The target was a bacterial peptidyl-prolyl cis-trans isomerase, an enzyme that helps proteins fold by switching the configuration of peptide bonds preceding proline. Its site combined aromatic and aliphatic side chains with charged residues and glycine-rich loops.

Target sequence: MNIKLIAFLGASAAALAHAQAPAPSKPADTKAATASATPSKEASKVITTASGLKMEDTKVGTGAEAKAGQLATVHYTGWLWVDGKRGNKFDSSKDRGEPFGFPLGGGRVIKGWDEGVQGMKIGGTRILTIPPELGYGARGAGGVIPPNATLQFEVELLGVK

Starting binder, a 63-residue helical minibinder: PSGAKFMMVMLYFQSRLRRAVKEGEEAIERLKREVYEKFGKMFESREEFDEVWREIIEFMRSQ

A model of the two together, with the target as the first chain:
Amino acid sequence: MNIKLIAFLGASAAALAHAQAPAPSKPADTKAATASATPSKEASKVITTASGLKMEDTKVGTGAEAKAGQLATVHYTGWLWVDGKRGNKFDSSKDRGEPFGFPLGGGRVIKGWDEGVQGMKIGGTRILTIPPELGYGARGAGGVIPPNATLQFEVELLGVK
Amino acid sequence: PSGAKFMMVMLYFQSRLRRAVKEGEEAIERLKREVYEKFGKMFESREEFDEVWREIIEFMRSQ
């Protein structure tokens, strides 16, 4: 019994299963299983991205879509997120009556904003719950944002250009 | 990254930045000192602060 050749390459002899059993077995490409990804998540209000960002559209806009490289103009309100719920408001552009403009995807805002504002449409409102690694991290920001803070923003997209 | 630092300064000082740019270079320099006093520890170095500051002023002037 000198079956030296089959030691490793014979492991892929799954192709030989074709010849052994008269009944064809199909190594089903589970492509049909991915059909479940087609249905819209009609009931899902909150999406968690791979980065850990949570997003919830409370109003879907009808205007132009915000894309990286554009100047985005928003109104926003920011809260600390404490013990799984919205804490105190730390800032709002609405209190000043002045929108905030920034170069989207340009690294001029926290990562949660650069990720979370992309794909919004003008007239839309999105709630971003931002873990510290996508926000101000372990350092925080000058006594305004404590270390390791999770933040929540409500962002209204007013324009792109 | 400098984006969070840029943003914090902008969020906290936006209206004062707009005024300083309108008033001119002397107002900008006075505000720069005040911003550094408040947020200087957020930056790794004075050089980093100066670079982020330059970017903020350039952005504000483009508005």
């Amino acid at each position: 019994m000198n079956i030296k050749l089959i030691a490793f390459l014979g492991a892929s002899a799954a192709a030989l299963a074709h010849a052994q059993a008269p009944a064809p077995s199909k190594p089903a490409d589970t492509k049909a299983a991915t059909a479940s990804a087609t249905p819209s998540k009609e009931a899902s209000k909150v999406i968690t991205t791979a980065s850990g960002l949570k997003m919830e559209d409370t109003k879907v806009g009808t205007g132009a879509e915000a894309k990286a490289g554009q100047l985005a103009t928003v109104h926003y309100t920011g809260w600390l997120w404490v013990d799984g719920k919205r804490g105190n408001k730390f800032d709002s552009s609405k209190d000043r009556g002045e929108p905030f403009g920034f170069p989207l995807g340009g690294g001029r805002v926290i990562k949660g904003w650069d990720e979370g504002v992309q794909g919004m449409k003008i007239g839309g409102t999105r709630i971003l719950t931002i873990p510290p690694e996508l926000g101000y991290g372990a350092r925080g920001a000058g006594g305004v944002i404590p270390p390791n803070a999770t933040l929540q923003f409500e962002v209204e997209l007013l324009g792109v250009k | 990254p400098s984006g969070a630092k840029f943003m914090m300064v902008m969020l906290y000082f936006q209206s004062r930045l707009r005024r300083a740019v309108k008033e001119g270079e002397e107002a900008i320099e006075r505000l720069k000192r005040e911003v550094y006093e408040k947020f200087g520890k957020m930056f790794e170095s004075r050089e980093e602060f100066d670079e982020v500051w330059r970017e903020i002023i350039e952005f504000m002037r483009s508005q």

All structures and outcomes here were computed, and no affinity was measured. Each step mutated the baseline, the best design up to that point, and was compared with it.

## Step 1: K5E and M7R

Both mutations fell in the binder's first helix. Lys5 lay near the target's like-charged Arg139, while Met7 packed against target Val109, Ile110 and Trp113.

With the pair introduced, the predicted verdict for binding was severe impairment, and the baseline stayed. No reliable pose emerged. Putting arginine's charge among hydrophobic side chains was a plausible cause, though the mutations were not separated.

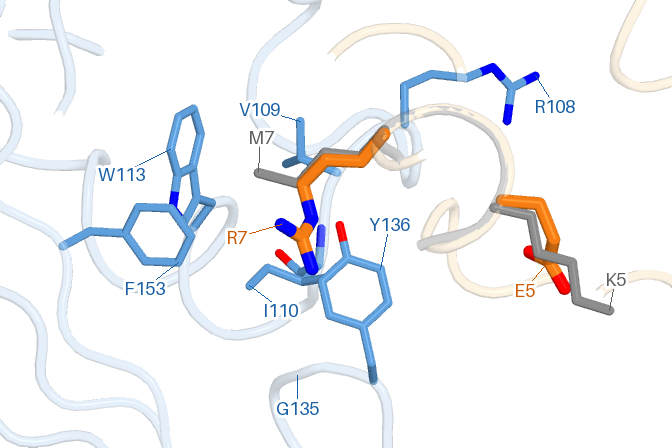
M7R and K5E, laid onto the earlier design's pose near target Val109, Ile110 and Trp113, with old side chains gray, new ones orange and target residues blue. Each close-up shows one of several predicted models, with close polar atoms joined by dashes; only those that persist from model to model count as bonds in the text.

## Step 2: Q14M

The binder's Gln14, farther along the first helix, hydrogen-bonded to the backbone of target Pro99.

Q14M seemed to leave predicted affinity intact and was not kept. Methionine lay against target Glu98 and Phe100, perhaps making up in packing for the lost hydrogen bond.

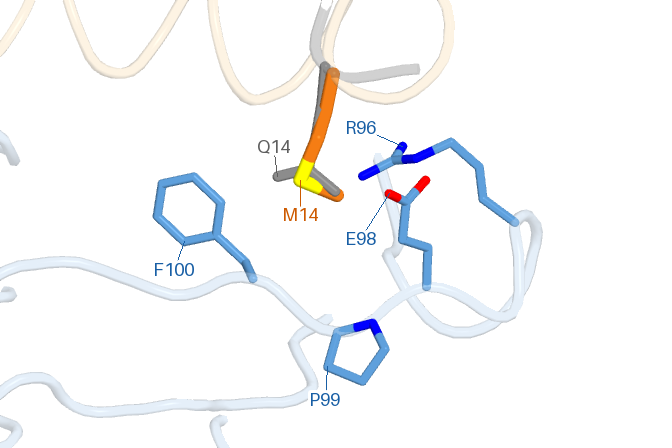
Q14M with target Glu98, Pro99 and Phe100.

## Step 3: E55T and F59T

In the binder's third helix, Glu55 formed a salt bridge with target Arg108, and Phe59 rested on target Leu71 and Pro103.

The two threonines hardly moved predicted binding, so the baseline stood. Thr55 only grazed Arg108, but Thr59 hydrogen-bonded to it, which may have offset the lost contacts.

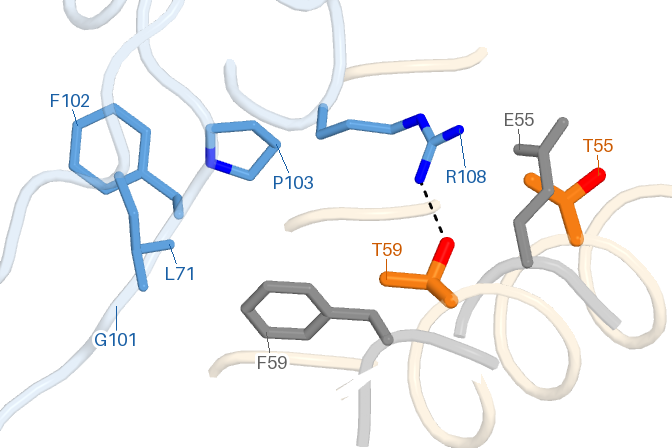
F59T and E55T with target Leu71, Pro103 and Arg108.

## Step 4: L11N and E55L

The binder's Leu11, midway along the first helix, sat against target Tyr76 and Phe100. Glu55 still paired with target Arg108.

For predicted binding, L11N with E55L was detrimental, and both were dropped. The variant could not be placed with confidence. Since step 3 had tolerated losing Glu55, suspicion fell mainly on asparagine, a polar side chain facing two aromatic rings.

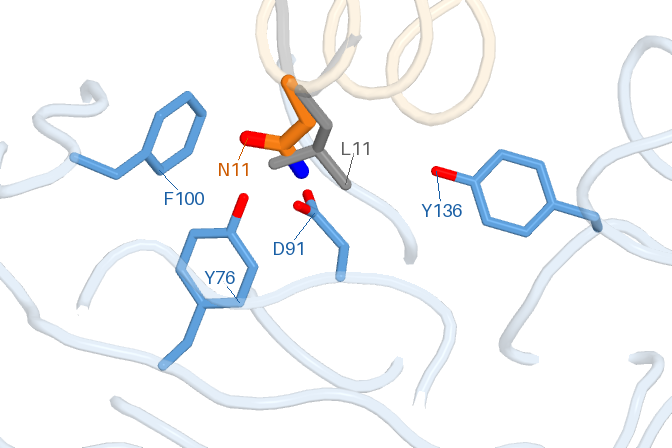
L11N, laid onto the earlier design's pose, with target Tyr76 and Phe100.

## Step 5: F59Y

This mutation added a hydroxyl to the binder's Phe59, the ring touching target Leu71 and Pro103.

By the model's reckoning, the F59Y variant was a stronger binder, and it became the baseline. Tyr59 kept only the Pro103 contact, while binder Tyr12 gained packing against target Asp91. A small shift in pose may have helped, but the local contacts did not explain the gain.

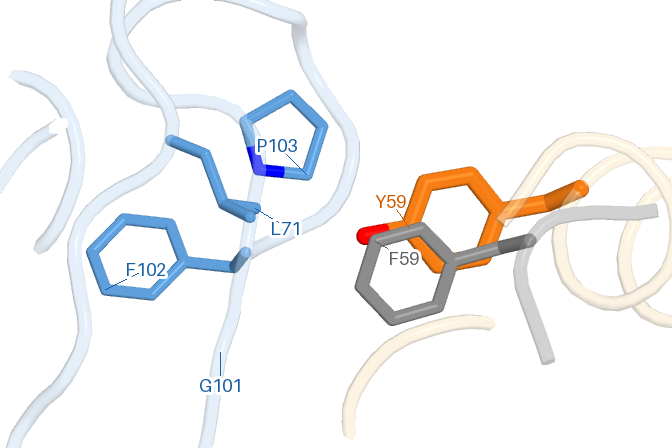
F59Y with target Leu71, Phe102 and Pro103.

## Step 6: L11I and Q14N

The binder's Leu11 contacted target Tyr76 and Phe100 and made a backbone hydrogen bond to target Arg96. Gln14 now also leaned on Phe100.

L11I and Q14N rendered the binder less potent in the prediction and were discarded. Ile11 retained only Phe100, and Asn14 scarcely reached target Glu98. Binder Tyr12 lost its contacts with target Phe90 and Asp91, and binder Glu44 its salt bridge to target Arg139. Altered branching and a shorter amide may together have unseated the helix.

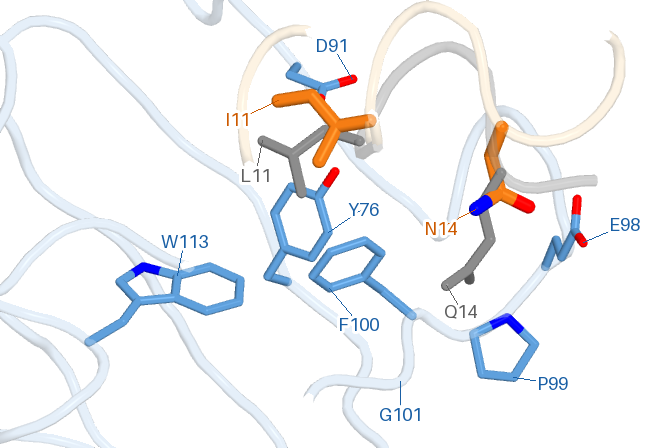
L11I and Q14N with target Tyr76, Glu98 and Phe100.

## Step 7: K38H and E44Q

Lys38, in the binder's second helix, brushed target Gly142. Glu44, in the following loop, packed against target Arg139 and formed a salt bridge with it.

With these mutations, the computed verdict was impaired binding, and the baseline held. His38 made no lasting contact, and Gln44 kept the packing without the salt bridge. The missing negative charge was the likelier cause.

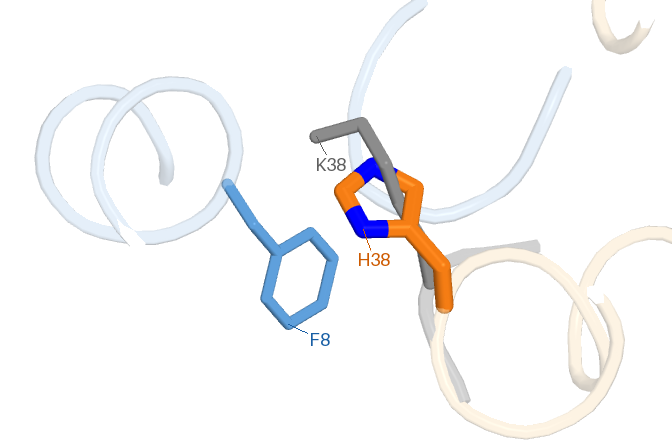
K38H with target Phe8.

## Step 8: A4L and Y12F

Ala4, early in the binder's first helix, packed against target Tyr136 and made a backbone hydrogen bond to it. Binder Tyr12 touched target Asp91 and hydrogen-bonded to the backbone of target Phe90.

The pair seemed to diminish predicted affinity sharply and was set aside. No dependable pose was found. Leucine may have been too bulky beside Tyr136, although removing the Tyr12 hydroxyl could also have mattered.

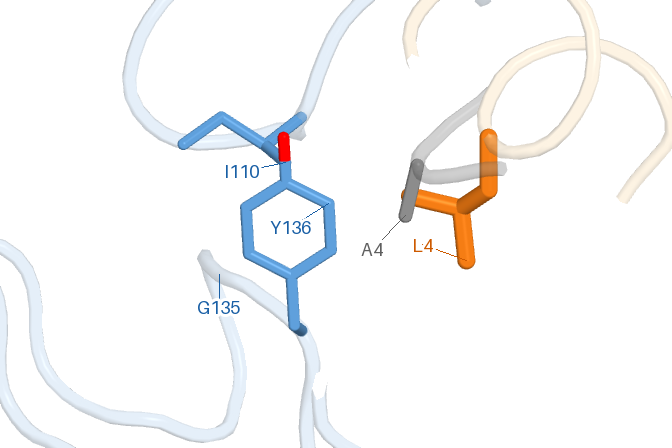
A4L with target Ile110, Gly135 and Tyr136.

## Step 9: K5R and F6I

In this baseline, the binder's Lys5 had no persistent target contact, and its neighbor Phe6 lay against target Arg108.

K5R with F6I improved predicted binding and became the baseline. Arg5 packed against target Arg139 despite their like charges and hydrogen-bonded to the backbone of target Gly140, while Ile6 preserved the Arg108 contact. Binder Glu48 gained a salt bridge to Arg139 and binder Tyr59 reached Arg108, though Ala4 lost its hydrogen bond. Arginine's flat, donor-rich guanidinium group may have suited this loop, but neither mutation was tested alone.

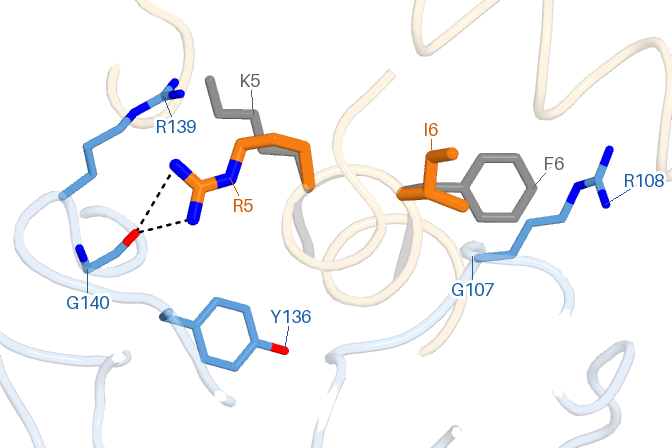
K5R and F6I with target Arg108, Arg139 and Gly140.

## Step 10: G3K and Q14S

Gly3, at the start of the binder's first helix, skimmed the target loop from Gly107 to Ile110. Binder Gln14 packed against target Phe100 and hydrogen-bonded to the backbone of target Gly101.

For modelled binding, the combination was highly detrimental and was not retained. Lys3 pressed against Gly107, while Ser14 made only faint contact with target Glu98 and Phe100. Crowding at position 3, lost reach at position 14, or both could have been responsible.

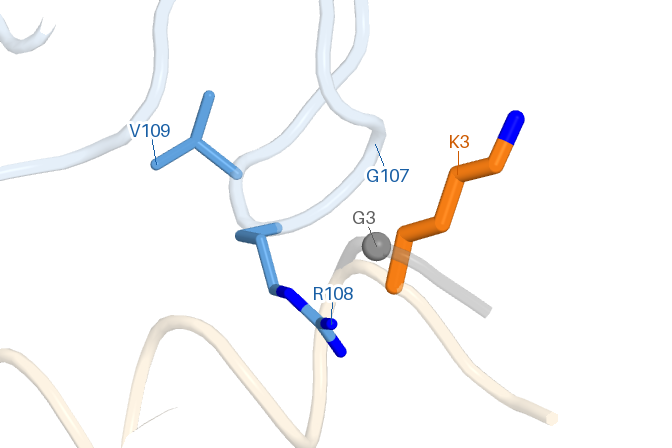
G3K with target Gly107, Arg108 and Val109.

## Step 11: Y12E

The binder's Tyr12 still touched target Asp91 and hydrogen-bonded to the backbone of target Phe90.

By the model's reckoning, the Y12E variant bound about as well as the baseline, which remained in place. Glu12 just brushed target Ile3 and Lys4. Binder Met42 gained contact with target Gly142, and binder Met8 left target Tyr136. The tyrosine appeared dispensable, pointing toward A4L as the problem in step 8.

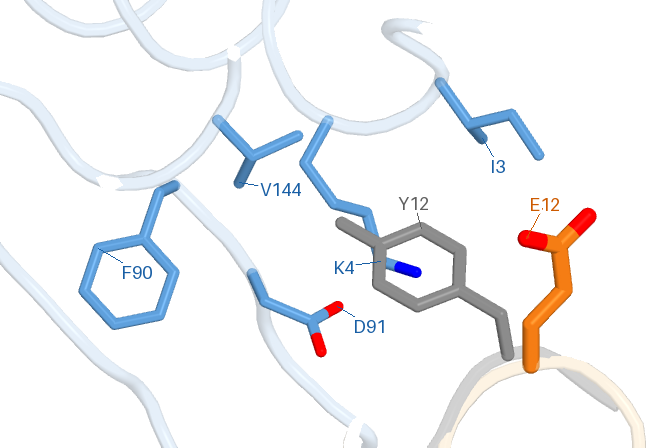
Y12E with target Ile3, Lys4, Phe90 and Asp91.

## Step 12: G3V and Q14F

These mutations enlarged the binder's Gly3, beside the target's Gly107 loop, and Gln14, which contacted target Phe100 and Gly101.

They rendered the binder far less potent in the prediction and were dropped. Val3 packed against target Gly107, Arg108 and Val109, but binder Ile6 lost Arg108. Phe14 kept Phe100 without the hydrogen bond. As in step 10, a side chain at position 3 may have wedged the helix away, though both variants also changed Gln14.

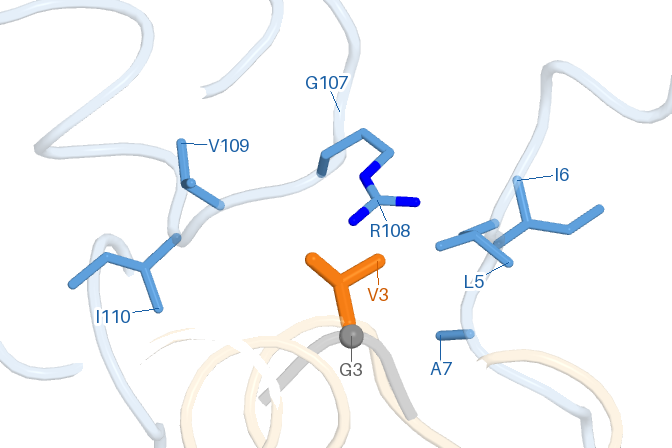
G3V with target Gly107, Arg108 and Val109, the old binder laid onto the new pose.

## Step 13: Y12R and R18H

In the binder's first helix, Tyr12 contacted target Phe90 and Asp91, and Arg18 formed a salt bridge with target Glu98.

With both replaced, the predicted verdict was essentially no change, and the baseline stayed. Arg12 lightly touched target Val144, and His18 had no consistent partner. Position 12 had now accepted either charge, and the Glu98 salt bridge seemed to contribute little.

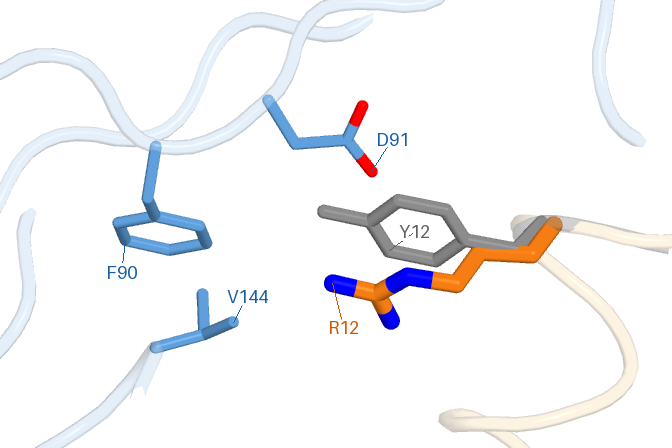
Y12R with target Phe90, Asp91 and Val144.

## Step 14: M7D

The binder's Met7 nestled among target Val109, Ile110 and Trp113.

M7D seemed to diminish computed affinity drastically and was discarded. The complex had no trustworthy pose. This single mutation isolated position 7, where a short, charged side chain probably sacrificed hydrophobic packing and was costly to strip of water.

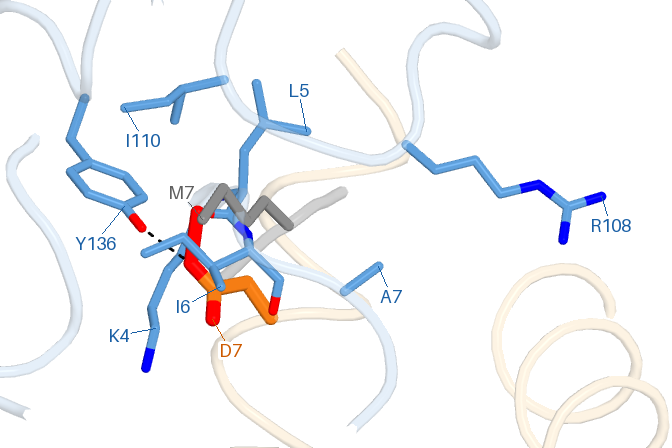
M7D with target Arg108, Ile110 and Tyr136.

## Step 15: M7I and M10F

Binder Met7 occupied the target's Val109, Ile110 and Trp113 pocket, and Met10, one turn along, lay on target Phe100.

The pair greatly impaired predicted binding, leaving the baseline unchanged. The variant's placement was uncertain. Both replacements were hydrophobic, so shape probably mattered, with branched isoleucine or rigid phenylalanine fitting less well than flexible methionine.

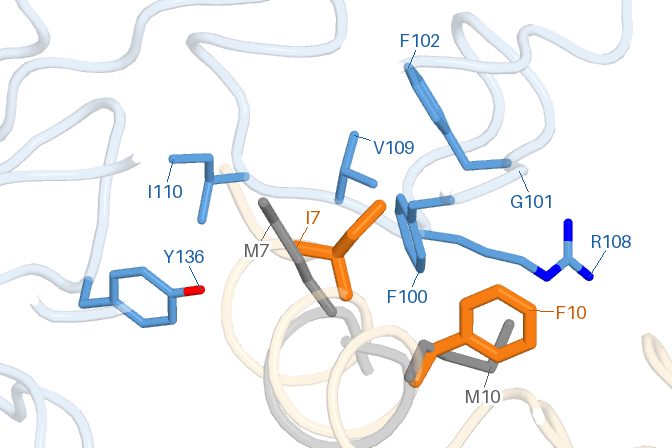
M7I and M10F, laid onto the earlier design's pose, with target Phe100, Val109 and Ile110.

## Step 16: F43I and E44L

In the loop before the binder's third helix, Phe43 grazed target Arg139, while Glu44 packed and formed a salt bridge with it.

For predicted binding, these mutations were detrimental, and neither was kept. Ile43 made a backbone hydrogen bond to Arg139 and touched target Gly142, but Leu44 hardly met Arg139. Binder Met42 lost its contacts with Arg139 and target Ala141, and binder Arg18 its salt bridge. As in step 7, removing Glu44's charge was a plausible contributor.

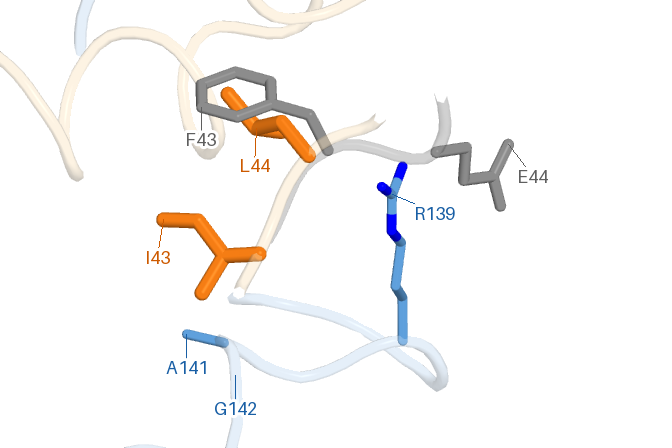
F43I and E44L with target Arg139, Ala141 and Gly142, the old binder laid onto the new pose.

## Step 17: M42Y and Y59V

The binder's loop residue Met42 touched target Ala141 and made a backbone hydrogen bond to target Arg139. Binder Tyr59 rested on target Pro103 and Arg108.

By the model's reckoning, this variant was a stronger binder, and it became the baseline. Tyr42 kept the hydrogen bond and packed against target Gly142, while Val59 retained both contacts. Binder Glu58 gained a salt bridge to Arg108, and binder Gln63 reached target Leu71 and the Gly101 backbone. Binder Met8, Leu11 and Tyr12 each lost a contact. The smaller valine may have let the third helix settle closer, but its share of the gain could not be separated from Tyr42's.

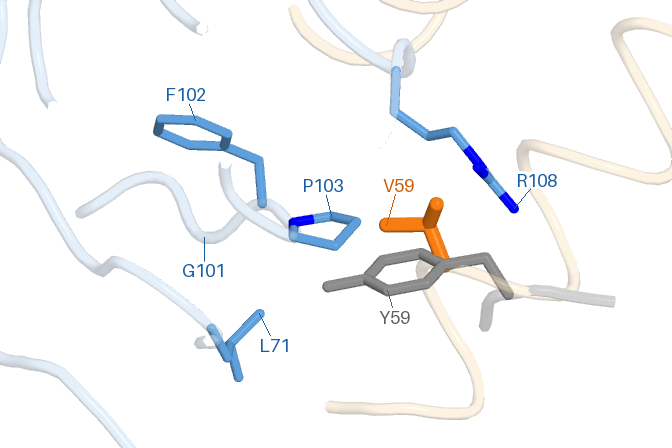
Y59V with target Leu71, Gly101, Pro103 and Arg108.

## The resulting design

The best design came from step 17 and differed from the start by K5R, F6I, M42Y and F59V. It was predicted to bind far better than the starting binder, with a confidently modelled interface.

Final sequence: PSGARIMMVMLYFQSRLRRAVKEGEEAIERLKREVYEKFGKYFESREEFDEVWREIIEVMRSQ

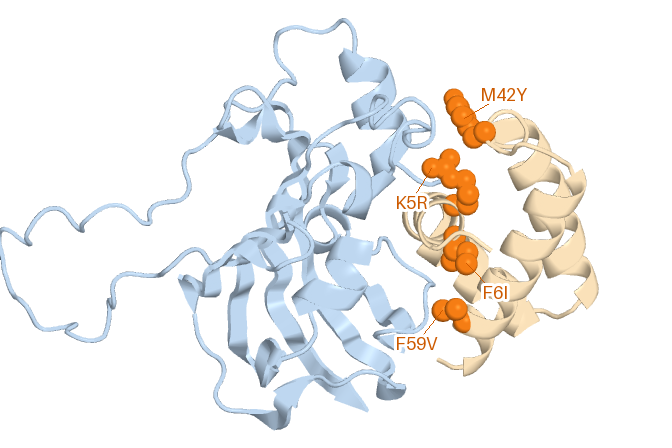
The whole final complex, with the target pale blue, the binder pale orange and side chains that differ from the start as orange spheres.

## What this target wanted

The predictions favored a closely fitted hydrophobic face on the binder's first helix: Met7 against target Val109, Ile110 and Trp113, Met10 against target Phe100, and Leu11 against Phe100 and target Tyr76. They also favored small residues at binder positions 3 and 4, and a long, flexible glutamine or methionine at 14. Of these positions, only 7 and 14 were mutated alone.

Around target Arg139, the preferred binder combined Arg5, Tyr42 and acidic residues at 44 and 48, although Glu48 held the salt bridge in the final model. Target Arg108 was met by binder Ile6, Val59, Glu55 and Glu58. Binder positions 12, 18, 55 and 59 appeared more tolerant of change.

The predictions argued against charge at binder position 7 and, less directly, against added bulk at 3 or 4, reshaped or polar side chains at 7, 10 and 11, and removal of the acid at 44.